Nanobody variants against a KOW domain-containing protein

Target, a KOW domain-containing protein from sordariomyceta: MVKVTNKTLHSSRRKSRKAHFGAPSSVRRNIMSAPLSKELREKYNVRSIPIRKDDEVQIVRGSNKDKEGKVTSVYRLKYVIHVERVTREKTTGASVPLGIHPSNVVITKLKLDKDREDILARIKAGRVTSGKAKSSE

Starting nanobody, numbered sequentially along the chain: EVQLVESGGGLVQPGGSLRLSCAASGFDFDYYSFSWVRQAPGKGLEWIGRIFGGDNTKYNPSLQSLVTISRDNSKNTLYLQMNSLRAEDTATYYCARHIRGSDNEMDYWGQGTTVTVSS

The predicted pose of the binder on its target:
């Protein structure tokens, strides 16, 4: 069962009881990828990676072009991210985060942890001979 | 404390080339973008270009063919390569750090390095 903090998921349960299995494209949440910066592509030999909270990005397209900041939220259902200080004012004067599509940003710094380092190491060409290569090839 | 220190200025002949450096300290260099800005004597500030945290660049269109901005995150250093220099390129050259989340605001500036192009 997929956990949703908003509890909106409690309404429609017509898909299989395994929540996110059995439906075509049910595991497509990994497609929220963003391209890496030139420096990161050279360093890791990877062109894009699934975007995460706490990654640093530059917006490269749209009215917020050239703003940089940390990813504060990733909304897979709406297929947008929120970026630090990238907001819109409501008519009431309150600031609300703008939804930014990952295709409009470039990752400039990765939030690293063990899982991310393992993913990057697996992709890097120097690891193909380690015997840890995934069988999918 | 945030510090930006430019170096590499001096006297150069017309048609020559020069590389300026900007050494940064007191903050996490990798998280910021930077601009090079120059000021000719008696004139206002002229933006040269910007390098983002991921090494992509944006240039003043009028200078684009003459300059290249790069960075070396391992040395916390920015570079400005200038080619085919002319007398009108005589100026004090500054590096400046951009405010995060803003598209064109800069909060810390170096003291500048002077370039003189003269025969």
């Amino acid at each position: 069962m997929v956990k949703v903090t908003n509890k909106t998921l409690h309404s429609s349960r017509r898909k299989s009881r395994k929540a996110h299995f059995g439906a075509p494209s049910s595991v497509r949440r990994n497609i929220m990828s963003a391209p890496l910066s030139k420096e990161l592509r050279e360093k890791y030999n990877v062109r894009s990676i699934p975007i995460r909270k706490d990654d640093e990005v530059q917006i490269v397209r749209g009215s917020n072009k050239d703003k940089e900041g940390k990813v504060t939220s990733v909304y897979r259902l709406k297929y947008v991210i929120h970026v630090e200080r990238v907001t819109r004012e409501k008519t009431t004067g309150a600031s609300v985060p703008l939804g930014i599509h990952p295709s409009n940003v470039v990752i400039t710094k990765l939030k690293l942890d063990k899982d991310r380092e393992d993913i990057l190491a697996r992709i890097k060409a120097g690891r193909v001979t380690s015997g840890k290569a995934k069988s999918s090839e | 404390e945030v510090q930006l220190v430019e170096s590499g200025g001096g006297l150069v002949q017309p048609g020559g080339s020069l590389r300026l450096s900007c050494a940064a300290s007191g903050f996490d260099f990798d998280y910021y973008s930077f601009s090079w800005v120059r000021q000719a004597p008696g004139k206002g500030l002229e933006w040269i270009g910007r390098i983002f945290g991921g090494d992509n660049t944006k240039y003043n269109p009028s200078l684009q063919s003459l300059v290249t901005i790069s960075r070396d995150n391992s040395k916390n250093t920015l570079y400005l390569q200038m080619n085919s220099l002319r007398a009108e390129d005589t100026a004090t050259y500054y590096c400046a750090r951009h405010i995060r989340g803003s598209d064109n605001e800069m909060d810390y500036w170096g003291q500048g390095t002077t370039v003189t192009v003269s025969s």

Every structure and every effect on binding described here comes from computation, not experiment.

1. The first mutant puts G101D+D103A into CDR3 of the starting binder, which is the template until a mutant betters it. G101 forms a backbone-to-backbone hydrogen bond with target E68, and D103 rests against target K67. The predicted effect on binding is strongly unfavorable. No reliable binding geometry emerges. The close backbone approach may require glycine, but the two mutations are not separated.

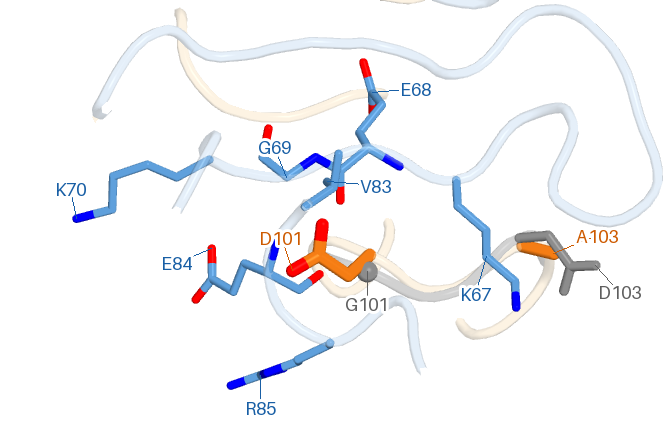
G101D+D103A laid onto the template's pose near target K67 and E68, with old side chains gray, new ones orange and target residues blue. These views use one predicted model apiece and draw its polar contacts as dashes; only those that persist from model to model count as bonds in the text.

2. D103G alone removes the side chain lying against target K67. It is predicted to enhance affinity, and this mutant becomes the template. G103 only grazes target D66 and K67, while binder K58 now sits near the like charge of target K65. These contacts do not explain the gain, although shedding a carboxylate near an acidic surface may help.

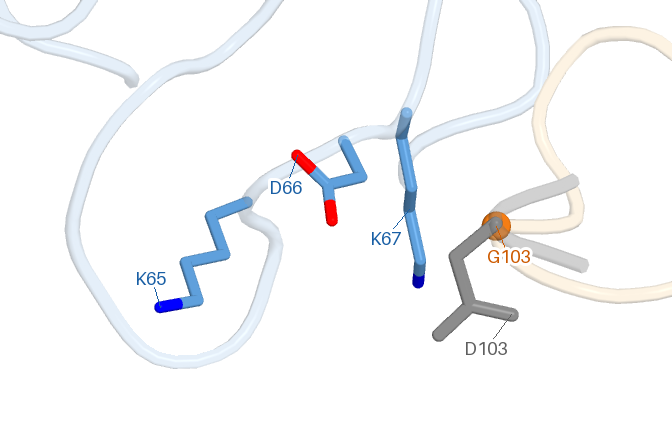
D103G beside target K65, D66 and K67.

3. F52H+G53S alters CDR2, where F52 lies across target Q58, D66 and E68 and the G53 backbone hydrogen-bonds to that same glutamate. The expected effect on affinity is highly detrimental. H52 retains the first two contacts and hydrogen-bonds to target E68, while S53 bonds to target T108 instead. Binder D30 loses its salt bridge to target K109, and binder D55 its packing against target E39. The new polar bonds apparently cannot repay these losses.

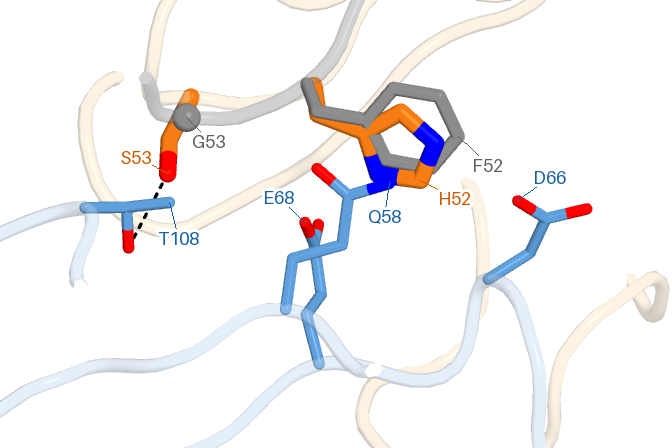
F52H+G53S with target Q58, D66, E68 and T108.

4. S33K+F52Q replaces two binder residues that meet target E68, the CDR1 serine through a hydrogen bond and the phenylalanine through packing. The pair greatly weakens predicted binding. The binder cannot be placed with confidence. Lysine complements glutamate in charge, but may be too long for the serine's place, and the missing ring could be just as responsible.

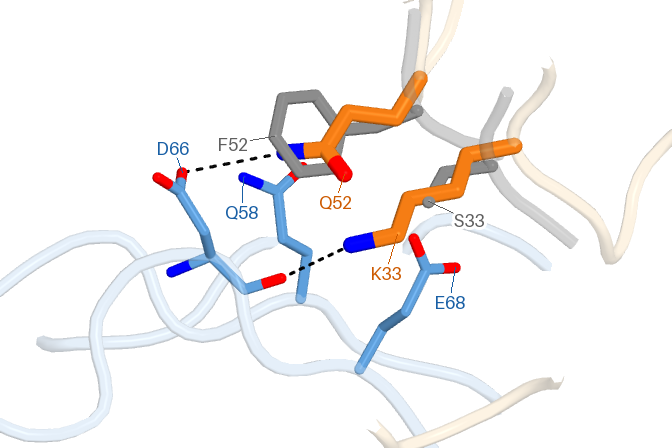
S33K+F52Q with target Q58, D66 and E68.

5. F52R+G53R substitutes arginines for the ring covering target Q58, D66 and E68 and for the glycine bonded to target E68. With both, the binder is modelled to hold the target far less firmly. No dependable complex results, which suggests that positive charge alone does not satisfy this acidic patch.

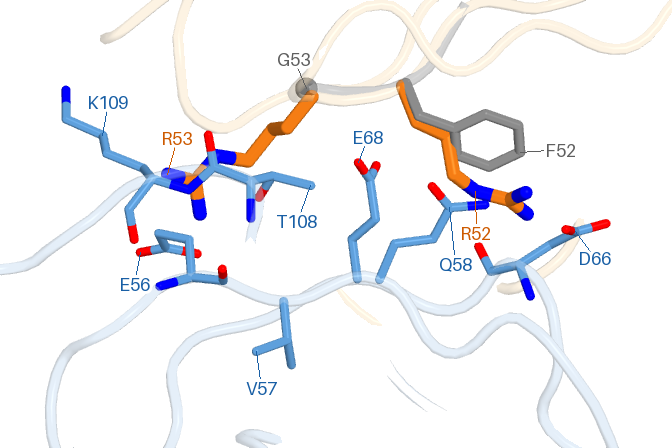
F52R+G53R laid onto the template's pose near target E56, Q58, D66, E68 and K109.

6. R50H+G54S changes two CDR2 residues. R50 forms a salt bridge with target E68 and a hydrogen bond to the backbone of target D66, whereas G54 merely brushes target S37, K38, E39 and T108. The mutant is expected to be a far less potent binder than the template. H50 makes no lasting contact, and S54 gains a hydrogen bond to target Q58 as binder N56 loses one. Histidine probably lacks the reach and charge to replace arginine.

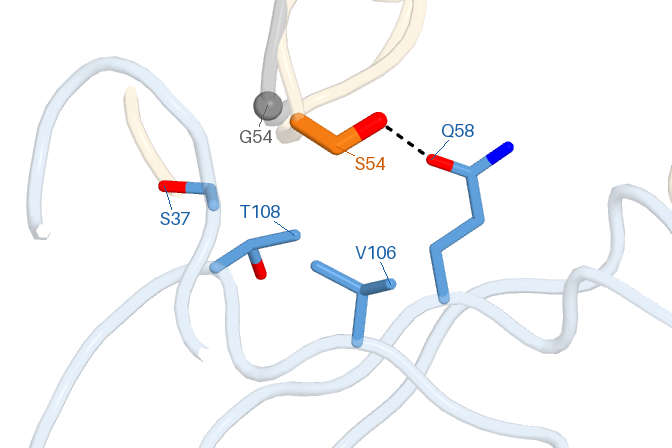
G54S near target S37, Q58, V106 and T108, with the template laid onto the mutant's pose.

7. R100L removes the CDR3 arginine that forms salt bridges with target E56 and E84. Its computed effect on binding is very unfavorable. The mutant finds no convincing pose, most likely because a short, neutral side chain cannot pair with the two carboxylates.

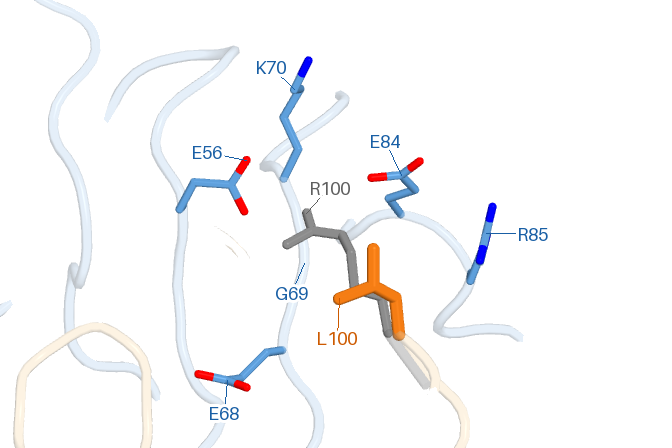
R100L laid onto the template's pose near target E56 and E84.

8. Y31D+S102Y replaces a CDR1 tyrosine resting on target E56 and K109 and a CDR3 serine that skims target K67. The change is predicted to reduce affinity. D31 forms a salt bridge with target K109 but lies near the like-charged target E56, and Y102 makes only glancing contacts. Binder D28 replaces D30 as a partner of that lysine, and binder D55 stops packing against target E39. Repulsion and lost ring packing plausibly outweigh the added ion pairing.

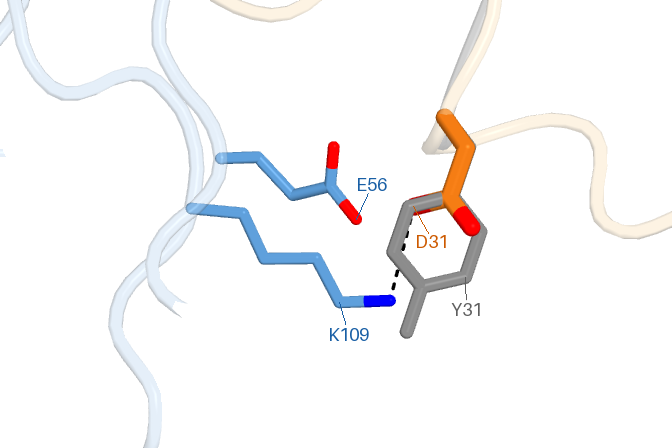
Y31D with target E56 and K109.

9. G53R alone adds a long cationic side chain where the binder backbone bonds to target E68. The modelled effect on affinity is severely detrimental. R53 keeps that bond, forms a salt bridge with target E56 and lies against target T108 and K109, close to the lysine's positive charge. Binder D30, Y31 and N56 lose their respective interactions with target K109, E56 and Q58. Arginine seems to gain its contacts at its neighbors' expense.

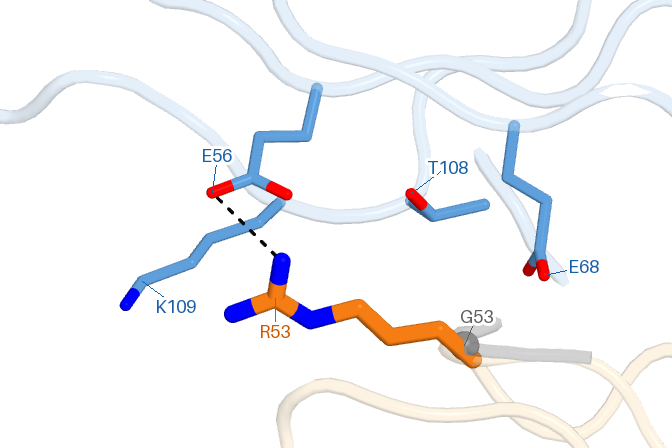
G53R among target E56, E68, T108 and K109.

10. G54T+D55K replaces a glycine in light contact with target S37 to E39 and T108, and an aspartate lying against the like-charged target E39. Together the mutations sharply weaken computed binding. T54 hydrogen-bonds to target Q58 and meets target V106, K55 forms a salt bridge with target E39, and binder R100 gains contact with target G69. The bridge from binder D30 to target K109 is lost, but otherwise the contacts leave so large a decline unexplained.

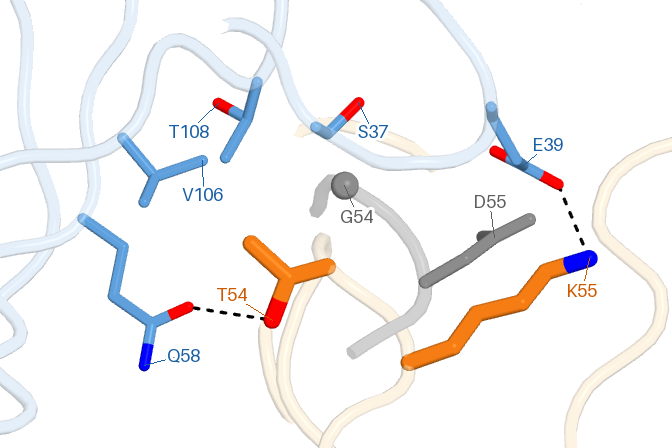
G54T+D55K with target E39, Q58 and V106.

11. F52L exchanges the ring on target Q58, D66 and E68 for a branched aliphatic group. With it, the binder is predicted to grip the target much less firmly. No well-defined complex is found, so hydrophobicity alone appears insufficient here.

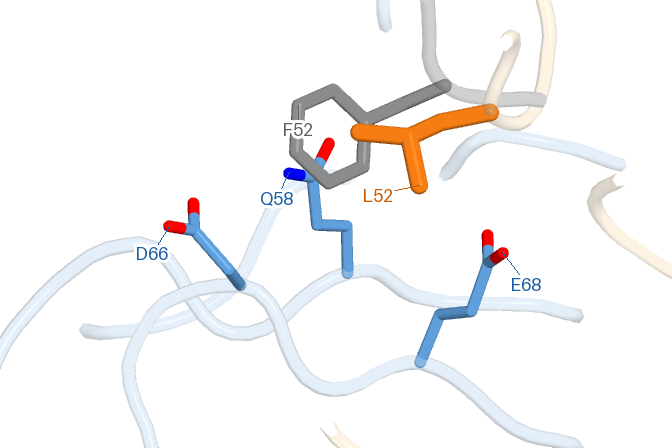
F52L facing target Q58, D66 and E68.

12. S33Y enlarges the residue that hydrogen-bonds to target E68. It is expected to make the binder far less potent than the template. The binder's placement becomes uncertain. Tyrosine keeps a hydroxyl but, like lysine, is probably too large for this position.

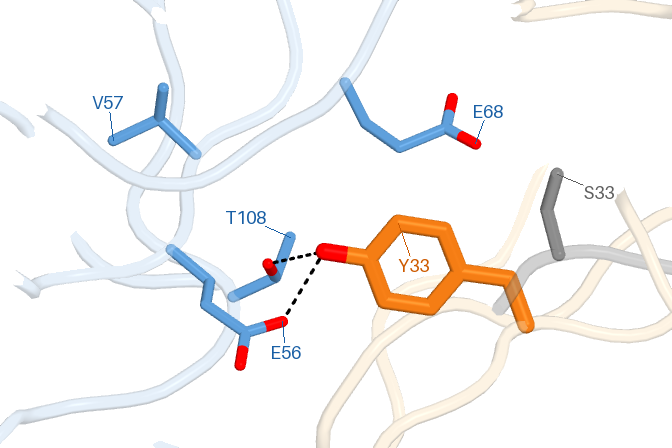
S33Y near target E56, V57, E68 and T108.

13. F52M puts a flexible thioether in place of the ring spanning target Q58, D66 and E68. The predicted effect on binding is markedly unfavorable. As with leucine, no trustworthy pose emerges. Together with the histidine mutant, this points to a need for a face that is both flat and nonpolar.

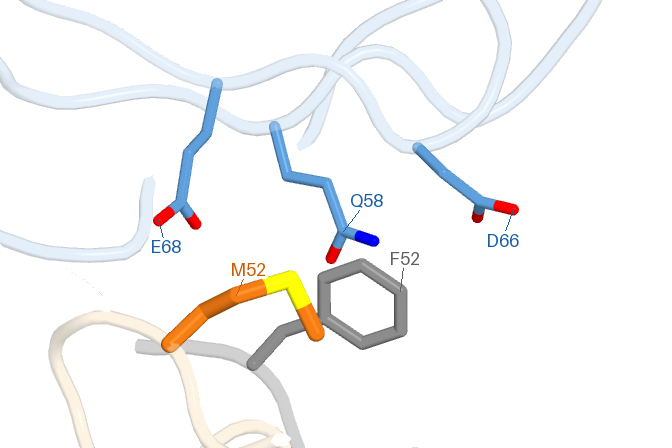
F52M facing target Q58, D66 and E68.

14. Y31F+G101L takes the hydroxyl from the ring on target E56 and K109 and adds a side chain where the binder backbone pairs with target E68. The variant is computed to reduce affinity greatly. It has no reliable docked arrangement. Both mutants that replace G101 behave this way, which implicates crowding there, although neither isolates it.

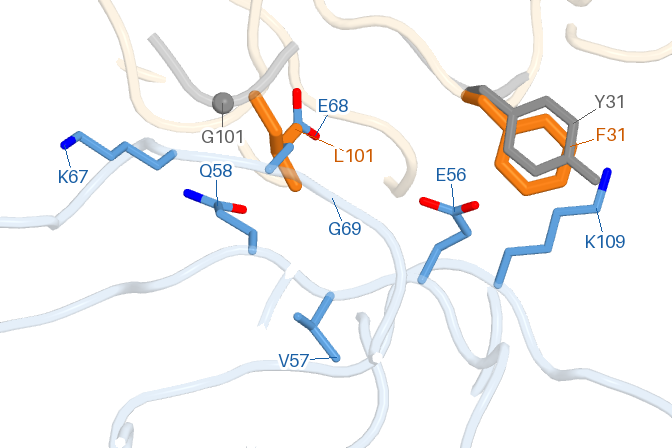
Y31F+G101L laid onto the template's pose near target E56, E68 and K109.

15. G53K places lysine at the position whose backbone bonds to target E68. The expected effect on affinity is strongly detrimental. The mutant settles into no clear pose. As with arginine, a long cation may be poorly accommodated beside target K109.

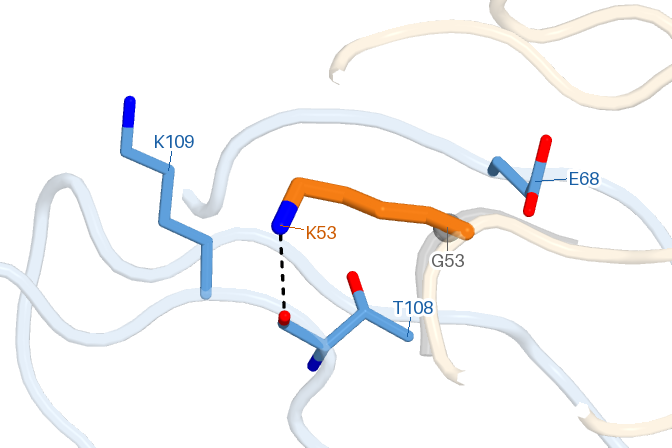
G53K with target E68, T108 and K109.

16. G53I+E105S replaces the same glycine, bonded to target E68, along with a CDR3 glutamate that has no persistent target contact. The pair greatly strengthens predicted binding, and this mutant becomes the template. I53 keeps the backbone bond and nestles against target E68, T108 and K109. S105 makes no stable contact, and binder D55 no longer packs against target E39. Isoleucine plausibly covers the nonpolar parts of its partners without adding charge, but E105S may also help by making the binder less negative, so neither can take sole credit.

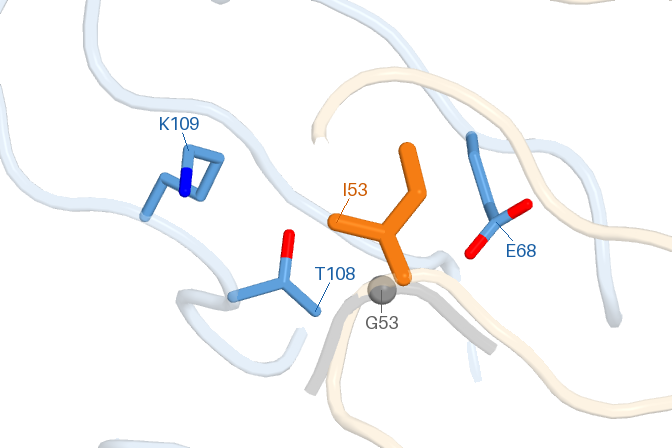
G53I with target E68, T108 and K109.

17. D55L+R100F replaces the aspartate near target E39 and the arginine bridging target E56 and E84. With these mutations, the binder is modelled to hold the target much more loosely. No credible complex is obtained. As with R100L, loss of the salt bridges is the likely cause, and the effect of D55L remains unknown.

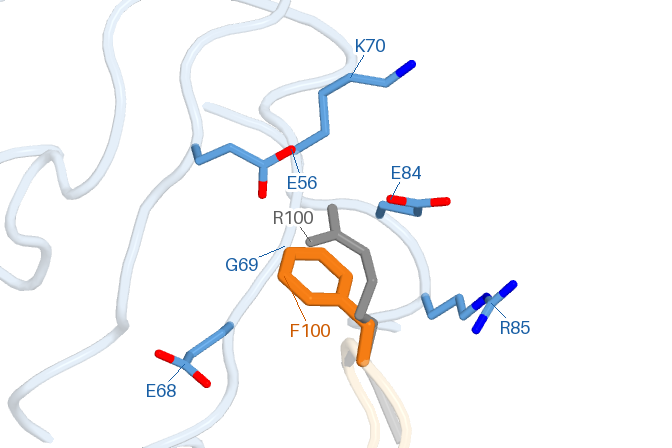
R100F laid onto the template's pose near target E56 and E84.

The best design of the series is mutant 16, which carries G53I+D103G+E105S. Its interface is confidently modelled, and its predicted binding ranks far above that of the starting nanobody.

Final sequence: EVQLVESGGGLVQPGGSLRLSCAASGFDFDYYSFSWVRQAPGKGLEWIGRIFIGDNTKYNPSLQSLVTISRDNSKNTLYLQMNSLRAEDTATYYCARHIRGSGNSMDYWGQGTTVTVSS

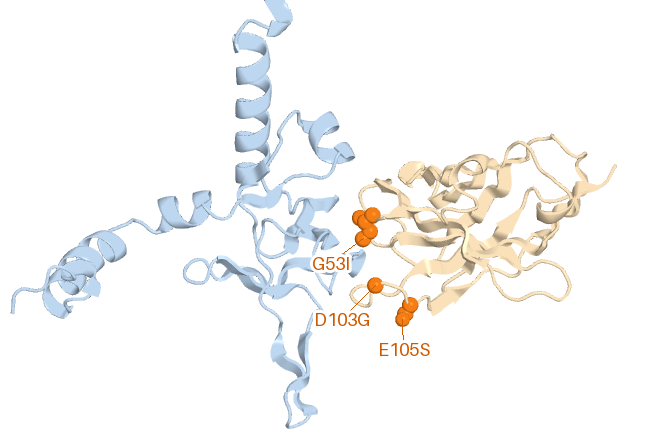
The whole final complex, with the target pale blue, the binder pale orange and the side chains that differ from the start as orange spheres.

The predictions favor a binder organized around target E68. Binder S33 offers it a hydrogen bond from a small side chain, R50 a salt bridge and F52 a flat nonpolar ring, while the backbones of I53 and G101 add hydrogen bonds. Around this center, binder R100 pairs with target E56 and E84, binder Y31 lies on target E56 and K109, and binder N56 and K58 engage target Q58 and D66, respectively. Single mutations support keeping S33, F52 and R100, whereas the case for Y31, R50, G54 and G101 rests on double mutants.

The predictions also favor glycine over aspartate at binder position 103, and isoleucine at 53 together with serine at 105. They disfavor bulk at 33 and probably 101, aliphatic substitutes for the ring at 52, long cations at 53 and loss of the charge at 100. Although much of this site is acidic, every mutant that adds a lysine or arginine is predicted to bind far more weakly, even when it gains a salt bridge.